# Reshaping a minibinder against RadC

An arginine, long and positively charged, stands at the edge of a largely nonpolar patch on the DNA repair protein RadC from Oscillospiraceae. This surface was the target of a 93-residue helical minibinder. All structures and binding outcomes described here were computed rather than measured.

Target sequence: MQHDGHRKRMKERFKNDGGFDYFAPHEILEVLLYATNARGDTNPIAHDLIKEFGNVANVFEASPEELKKIDGIGESSAFLLSIVPHLSRAYQQAKWDRNIVLGNTELAGQYAINLFIGKQCEEFRIICLDSNRRVFYQGKVLSGTINEVPAYPRLIVEEVLKRKAQYVIFTHNHPGGSSRPSEGDVQATEQLIQALDAIGVNVVDHIIVAGNQYYSMADTGVM

Starting binder: MSAADFLDSIRSAEVYQNLSPDLQAELIDFQDYSFRKITELFAENPLPGETEEERRIRVLDAARAVMILLYRAYGFTGTDAAINELFARIKRQ

In silico complex, binder last:
Amino acid sequence: MQHDGHRKRMKERFKNDGGFDYFAPHEILEVLLYATNARGDTNPIAHDLIKEFGNVANVFEASPEELKKIDGIGESSAFLLSIVPHLSRAYQQAKWDRNIVLGNTELAGQYAINLFIGKQCEEFRIICLDSNRRVFYQGKVLSGTINEVPAYPRLIVEEVLKRKAQYVIFTHNHPGGSSRPSEGDVQATEQLIQALDAIGVNVVDHIIVAGNQYYSMADTGVM
Amino acid sequence: MSAADFLDSIRSAEVYQNLSPDLQAELIDFQDYSFRKITELFAENPLPGETEEERRIRVLDAARAVMILLYRAYGFTGTDAAINELFARIKRQ
Repeated sequence: MQHDGHRKRMKERFKNDGGFDYFAPHEILEVLLYATNARGDTNPIAHDLIKEFGNVANVFEASPEELKKIDGIGESSAFLLSIVPHLSRAYQQAKWDRNIVLGNTELAGQYAINLFIGKQCEEFRIICLDSNRRVFYQGKVLSGTINEVPAYPRLIVEEVLKRKAQYVIFTHNHPGGSSRPSEGDVQATEQLIQALDAIGVNVVDHIIVAGNQYYSMADTGVM
Repeated sequence: MSAADFLDSIRSAEVYQNLSPDLQAELIDFQDYSFRKITELFAENPLPGETEEERRIRVLDAARAVMILLYRAYGFTGTDAAINELFARIKRQ
């Protein structure tokens, strides 16, 4: 099969390069689609995906219905492409079993950005740290804007107490917006800090994520 | 003011009556939950040289702070003073 030689060279190139660092966007998709296209040429399909959606991220974030409009994309290929953001999060979550230490703001900011990859709705999450700043728990506490959910203090304080955390980072995302905190974000954070300090819990930071950017309330002196 | 008197005043407040039944139950249940969990936490993590009375006071101060946060967030106004008085009475017991 003429395509077998090309696929072998592409796979060898991936191995020799140590990943996709030197691959064009369509070449990444071309290789990925080998998994659902045993015999077909995936190069034209990959080019059509980039043409329609603009970049690799937009391809992976498209709905299966939108993806199947591309000639050569069936149910299996659409499913494969659509799960990539979910695989990214699953991979990051598994790495937390590797003793992740958030010893400075840049590390905490990047960690928070990774938590929200592909998330299109506001979520508030808590990161629980031990005395060495090692993450031992993270999870979603609520959906939506913190100061617009009347039960936010119960939900947050309950989770902190349940996890027996002595150090916490708050984080939430602003999908499609600025990473800067709202007035309500600041006020809720100040009230939470006061209450949690009384129970011996240090709120280390509140990190707001927007796309690939973060805002640290601690670093900027807002908290 | 007794704890029962405080709860009666909260339940009669318009803010409380405008809460959904789930939020009403959560507000009342969480007060007891947080007190129990703070007590457990401080017993497991005593301060160096802390007496039992010092720990009891520390528990009450933390529970008071959590209650103030909780009631403010649910939209109550003017409850800080009542909460402070309640806990001051409990400390004297």

The arginine is Arg154; every residue numbered 150 or higher belongs to the target, and lower numbers belong to the binder. In the starting model, binder helix 3 ran past Arg154, Val157, Glu158, Leu161 and Lys164, while helix 4 covered Pro153, Ala195 and Ala198. Both reached Ile199. Each design was made from, and compared with, the best one so far, called the reference.

## 1. Asn45Leu + Ala62Arg

Predicted binding was greatly diminished by this pair, and no reliable complex emerged. Asn45, in a loop, had only grazed target Gln166, whereas Ala62 on helix 4 had nestled against Ala198 and Ile199. A long, charged arginine probably fitted that nonpolar spot poorly, although the two mutations were not tested separately.

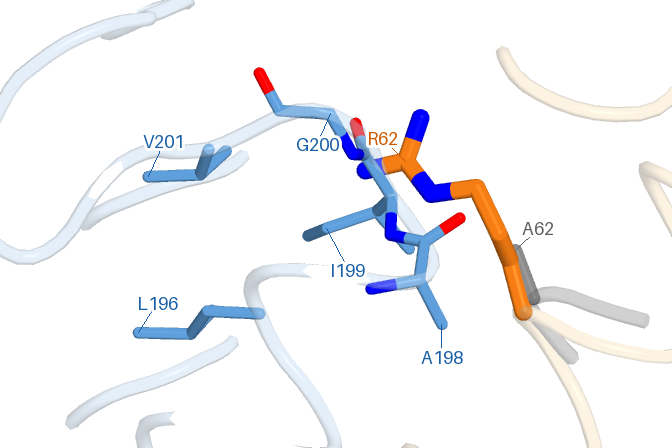
Ala62Arg overlaid on the reference pose near target Ala198 and Ile199, with the old side chain gray, the new one orange and target residues blue. Dashes in these pictures mark polar contacts in a single prediction; the description keeps to bonds found in a majority of the models.

## 2. Glu54Asp + Ala65Tyr + Ala73Ser

Modelled binding by this variant surpassed that of the reference. All three positions lay on helix 4. Tyr65 covered target Ala195 and Ala198, which alanine had scarcely reached; Ser73 kept the contacts with Tyr152 and Pro153; and position 54 stayed clear of the target. Elsewhere, Ile38 gained contact with Leu161, while Val66, Leu69 and Leu70 lost some packing. No single mutation could be credited, and all three were carried forward.

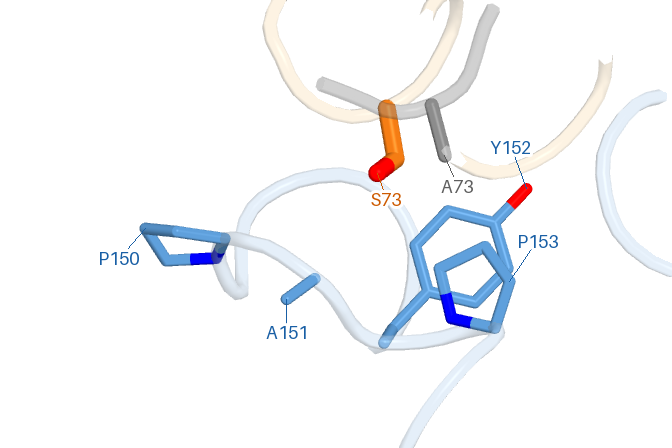
Ala73Ser beside target Ala151, Tyr152 and Pro153.

## 3. Phe30Gln + Ala62Leu

Following these mutations, predicted binding was sharply reduced. The binder could no longer be placed with confidence. Phe30 on helix 3 had spanned target Arg154, Val157 and Glu158, a surface that polar glutamine would be expected to cover less well. Leucine matched the chemistry around position 62 but may have been too large.

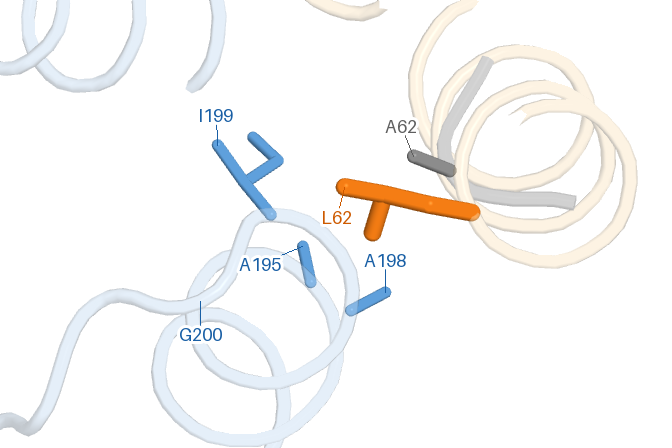
Ala62Leu overlaid on the reference pose near target Ala195, Ala198 and Ile199.

## 4. Leu41Ile + Tyr65Ala

With this pair, the binder was predicted to bind more readily. On helix 3, Leu41 had merely brushed target Ile199, whereas Ile41 rested against Leu161 and Lys164. Glu40 also formed a salt bridge to Lys164, though Lys37 now approached the same positive charge. Restoring Ala65 gave up the tyrosine's packing, so the ring was evidently dispensable in this setting. This design became the reference.

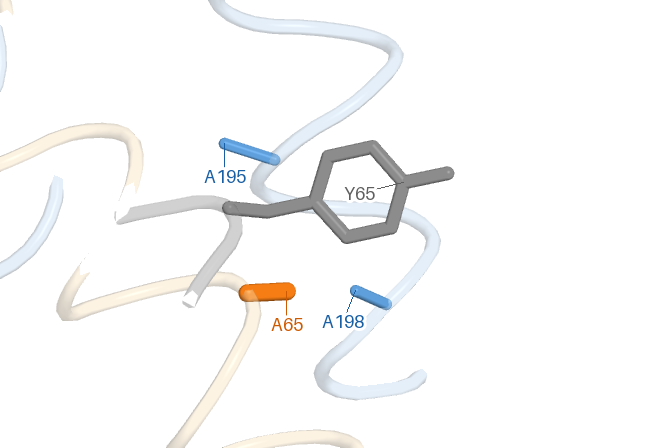
Tyr65Ala opposite target Ala195 and Ala198.

## 5. Glu26Lys + Phe30Asp + Glu44Val

These helix 3 mutations appeared strongly unfavorable to predicted binding. No dependable pose was obtained. Glu26 had formed a salt bridge with target Arg154, and Glu44 another with Lys164; both partners were now gone. Aspartate at position 30 also put a negative charge near Glu158 in place of an aromatic ring. Any of these could have contributed.

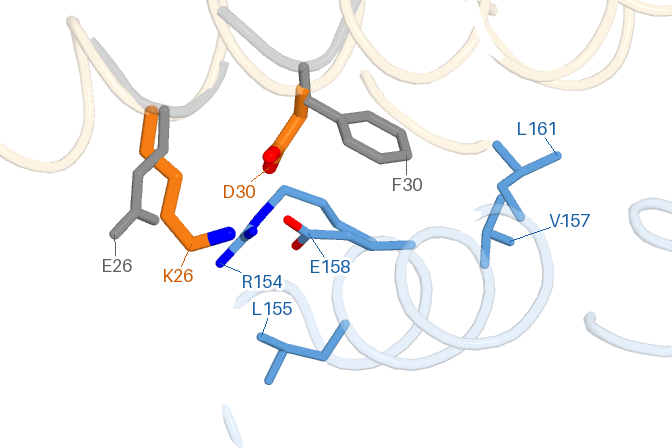
Phe30Asp and Glu26Lys overlaid on the reference pose near target Arg154, Val157 and Glu158.

## 6. Ala62Glu + Tyr74Met

This pair amounted to a severe downgrade in computed binding, leaving the complex uncertain. Tyr74 on helix 4 had lain against target Ala151 and Arg154, hydrogen-bonding to the latter, and methionine lacks both its ring and its hydroxyl. Glu62 would bring a charge against Ile199. Arginine, leucine and glutamate had now each accompanied a large loss there, suggesting limited room.

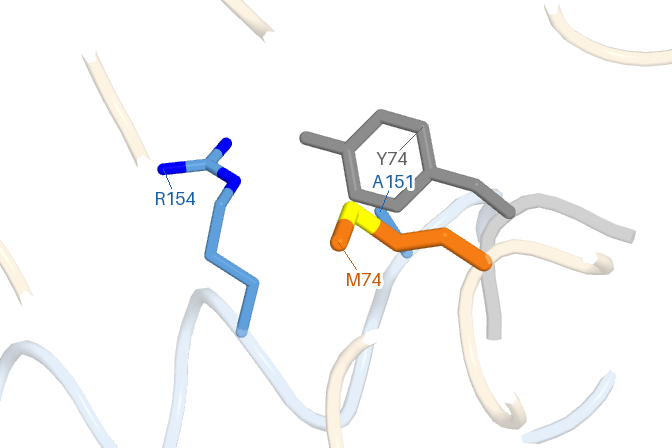
Tyr74Met overlaid on the reference pose beside target Ala151 and Arg154.

## 7. Tyr33Trp + Phe42Glu + Tyr74Asp

Predicted binding was markedly weakened by this combination. Trp33 on helix 3 settled against target Glu158 and Leu161 more fully than tyrosine had. However, Glu42 hardly reached Ile199, which Phe42 had covered, and Ile38 lost that contact too. Asp74 made no lasting contact. Exchanging two aromatic residues for acids probably cost more than the tryptophan offered.

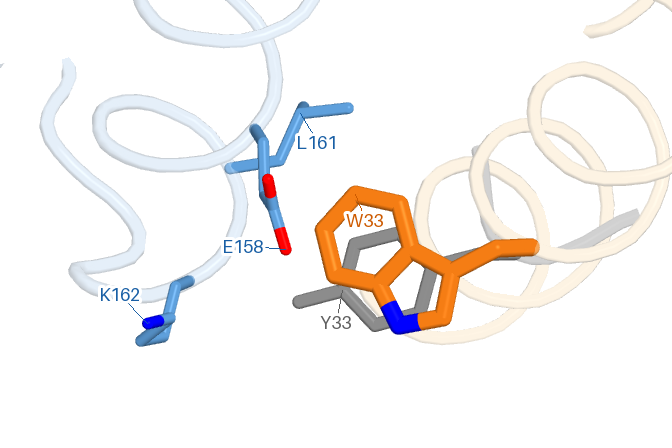
Tyr33Trp near target Glu158, Leu161 and Lys162.

## 8. Ile41Met + Glu44Arg + Tyr74Phe

In the calculations, this variant trailed the reference by a wide margin. Arg44 replaced a salt bridge to target Lys164 with a like-charge encounter, and the Glu40 bridge vanished too. Met41 kept Leu161 but traded Lys164 for Ile199. Phe74 retained Ala151 yet, lacking a hydroxyl, no longer engaged Arg154. Lost polar pairing at both ends of the site was a plausible cause.

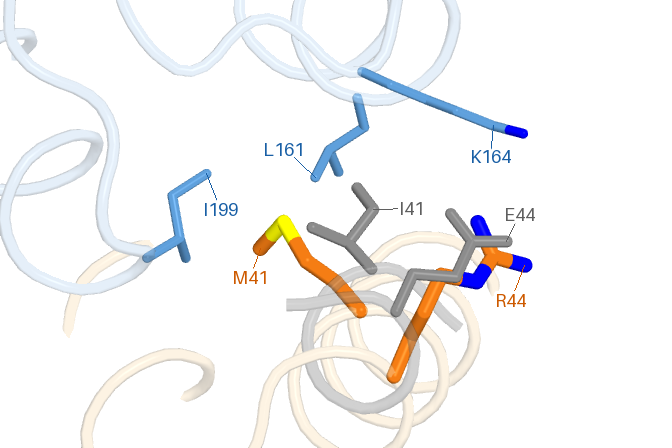
Ile41Met and Glu44Arg near target Leu161, Lys164 and Ile199.

## 9. Tyr33Leu + Phe42Leu

After these substitutions, modelled binding fell steeply. Leu33 still met target Glu158, but Leu42 only skimmed Ile199, and Ile41 lost its contact with Lys164. Leucine preserved the nonpolar character of position 42 but apparently lacked the reach of phenylalanine.

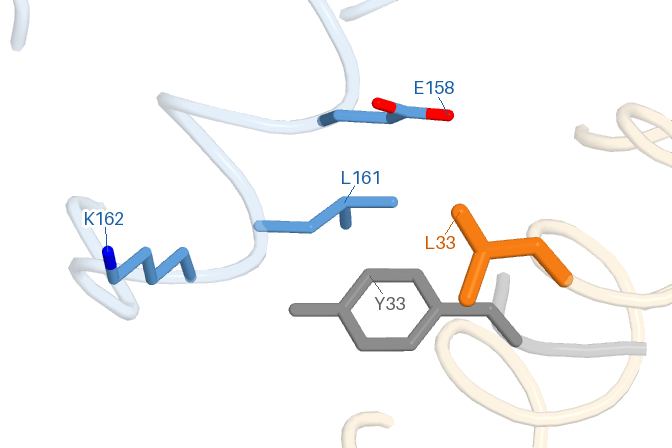
Tyr33Leu near target Glu158, Leu161 and Lys162.

## 10. Glu26Asn + Ser34Arg

The binder carrying this pair was expected to bind far less readily. Its placement on the target was unresolved. Neutral Asn26 could not keep the salt bridge to Arg154. Ser34 on helix 3 had lain just within reach of Leu161, where a much larger arginine may have crowded the interface.

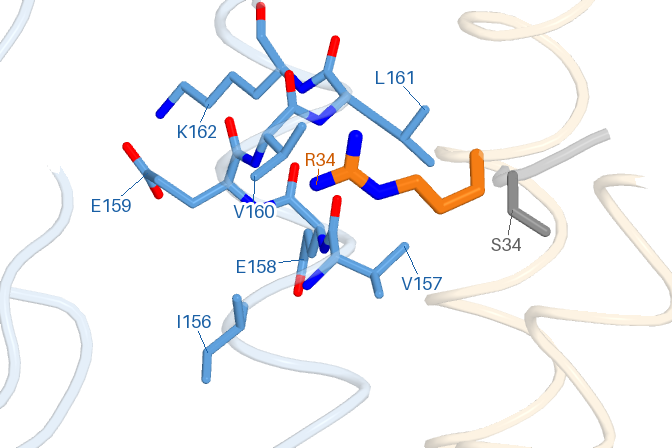
Ser34Arg overlaid on the reference pose near target Val157, Glu158 and Leu161.

## 11. Phe30Trp + Asn45Ala

Placed in the reference, these mutations were highly unfavorable to computed binding. Trp30 retained target Arg154 and Val157 but lost Glu158. Ala45 could not make the hydrogen bond that Asn45 had by now formed with Gln166, and Ile41 slipped from Lys164. These modest contact changes did not fully explain so large a decline.

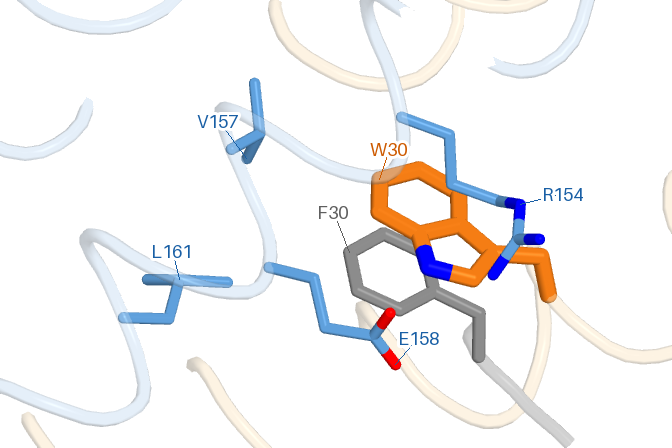
Phe30Trp against target Arg154, Val157, Glu158 and Leu161.

## 12. Glu26Lys + Ile38Ala + Leu70Pro

This set was a major downgrade in predicted binding and yielded no trustworthy complex. Lys26 reversed the charge facing target Arg154, and Ala38 removed the branched side chain that had met Ile199. Leu70 had rested on Arg154; proline, which cannot donate a backbone hydrogen bond, may also have distorted helix 4.

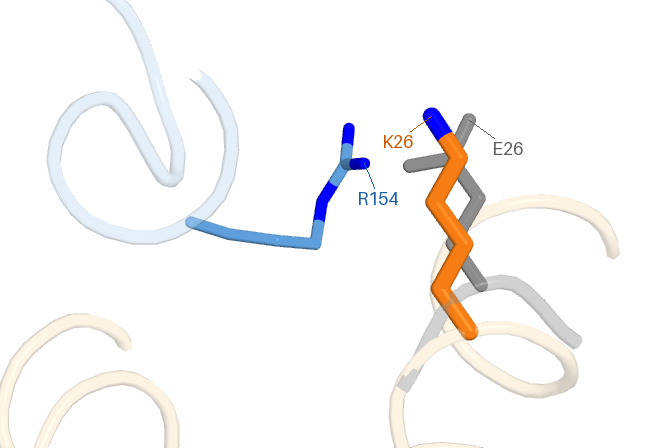
Glu26Lys overlaid on the reference pose beside target Arg154.

## 13. Phe30Leu + Glu40Arg + Tyr74His

Modelled binding was greatly diminished by these mutations, and the pose was again uncertain. Leu30 and His74 shrank side chains that had flanked target Arg154. Arg40 put a positive charge where glutamate had paired with Lys164. Poorer coverage and repulsion were both plausible, but could not be separated.

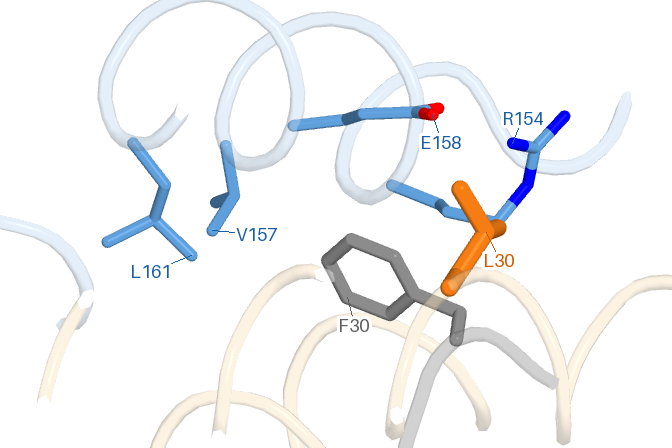
Phe30Leu overlaid on the reference pose near target Arg154, Val157 and Glu158.

## 14. Glu26Lys + Ala65Lys + Leu69Phe

Predicted binding by this variant fell far short of the reference. Phe69 on helix 4 kept target Pro153 and Ala195 and added Val157, Gln191 and Leu192, while Lys65 leaned on Ala198. Yet Lys26 lost the salt bridge to Arg154, and packing by Ile41 and Leu70 was reduced. Broader contact at one position did not ensure a better design.

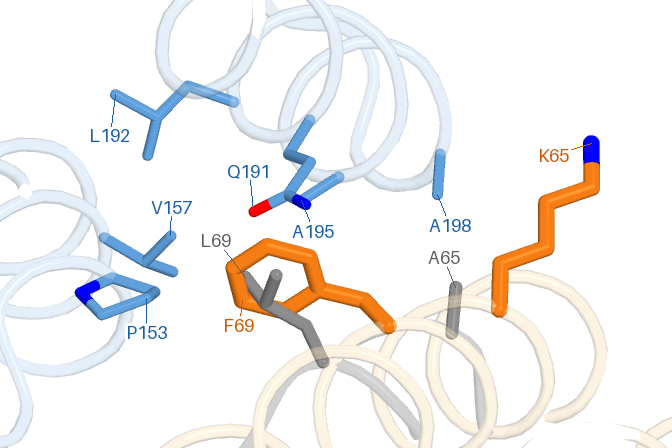
Leu69Phe and Ala65Lys near target Pro153, Leu192, Ala195 and Ala198.

## 15. Glu26Trp + Lys37Glu + Phe42Met

Following these helix 3 changes, computed binding was reduced. Glu37 turned a like-charge approach to target Lys164 into a salt bridge, and Met42 stayed on Ile199. Trp26 lay against Ala151 and Arg154, while Asp29 took over the salt bridge to that arginine. However, Glu40 lost its bridge, and Ile41 left Leu161 and Lys164. The substitute pairings may have limited the decline, which was smaller than in other designs mutating Glu26.

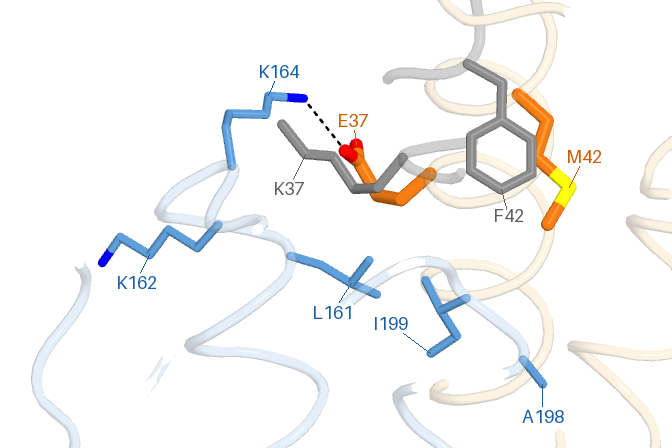
Lys37Glu and Phe42Met near target Leu161, Lys164 and Ile199.

## 16. Ser12Ala + Val66Leu

With these mutations, the binder was predicted to engage the target more readily. Val66 on helix 4 had scarcely reached target Val157 and Ile199; the longer leucine fitted against both, although Leu70 lost contact with Arg154. Filling this nonpolar gap was the likeliest explanation, but Ala12, away from the interface, might have helped by stabilizing helix 1. Both entered the reference.

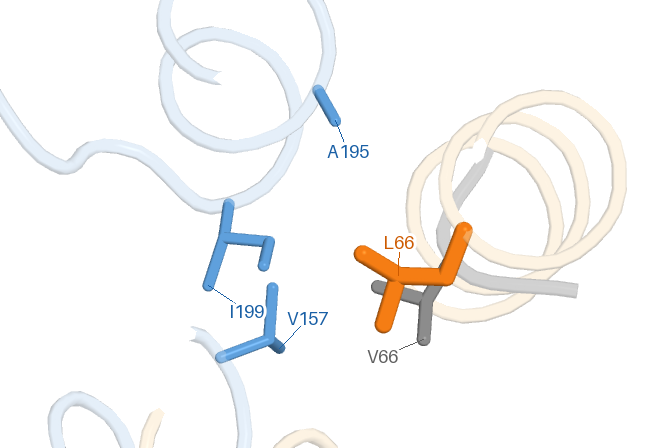
Val66Leu near target Val157, Ala195 and Ile199.

## 17. Tyr33Arg + Ala65Ser

This pair appeared unfavorable to modelled binding. Arg33 exchanged the tyrosine's packing on target Glu158 for a salt bridge, but also came close to the positive Arg154, which may have offset the attraction. Ser65, like alanine, made only glancing contact with Ala195 and Ala198.

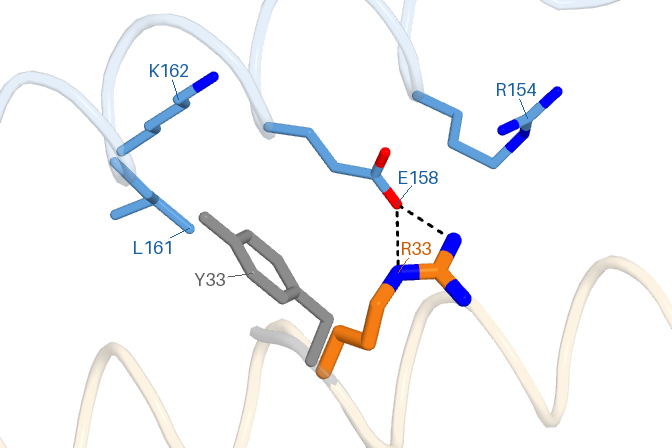
Tyr33Arg near target Arg154, Glu158 and Leu161.

## 18. Phe42Val + Leu70Tyr

These mutations represented a large downgrade in predicted binding. Val42 no longer reached target Ile199. Tyr70 met Ala151, where leucine had only grazed Arg154, and Tyr74 gained Pro150. These additions apparently failed to compensate, in keeping with the other designs that gave up packing at position 42.

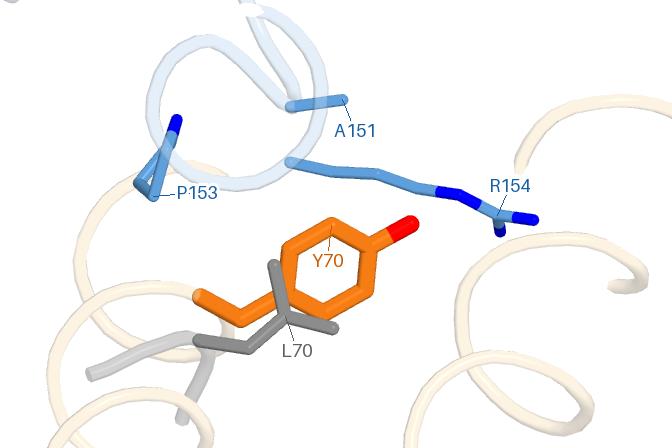
Leu70Tyr near target Ala151, Pro153 and Arg154.

## What RadC asks of a binder

Design 16 was the best overall, with a confidently modelled interface and predicted binding far better than at the start. It carried Ser12Ala + Leu41Ile + Glu54Asp + Val66Leu + Ala73Ser.

Final binder: MSAADFLDSIRAAEVYQNLSPDLQAELIDFQDYSFRKITEIFAENPLPGETEEDRRIRVLDAARALMILLYRSYGFTGTDAAINELFARIKRQ

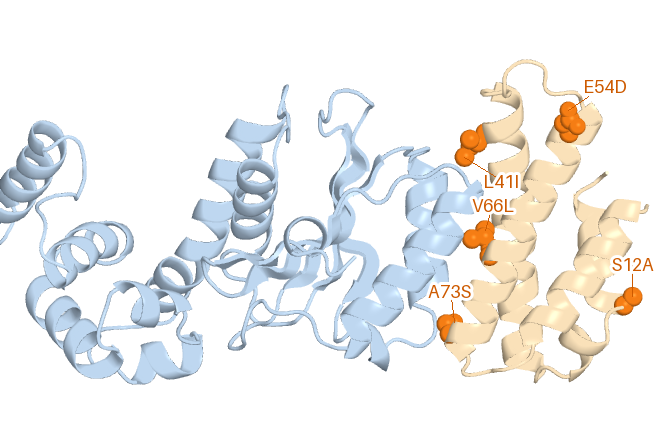
The final complex, with the target pale blue, the binder pale orange and side chains that differ from the start shown as orange spheres.

Because mutations were always combined, preferences at single positions remain inferences. The predictions favored close nonpolar packing at the center: Phe30 across target Arg154, Val157 and Glu158; Ile38 and Phe42 on Ile199; Leu66 between Val157 and Ile199; and Leu69 on Pro153 and Ala195. Small residues suited position 62, against Ile199, and position 73, against Pro153.

At the edges, they favored Glu40, Ile41 and Glu44 around target Lys164, Glu26 beside Arg154, and Tyr33 on Glu158. Every design that replaced Tyr74 fared much worse, although it was not among the final model's steady contacts.

The predictions argued against enlarging Ala62, replacing Phe30, shortening Phe42, putting proline in helix 4, and introducing positive charges opposite Arg154 or Lys164. An added contact seldom helped when established ones were lost along with it.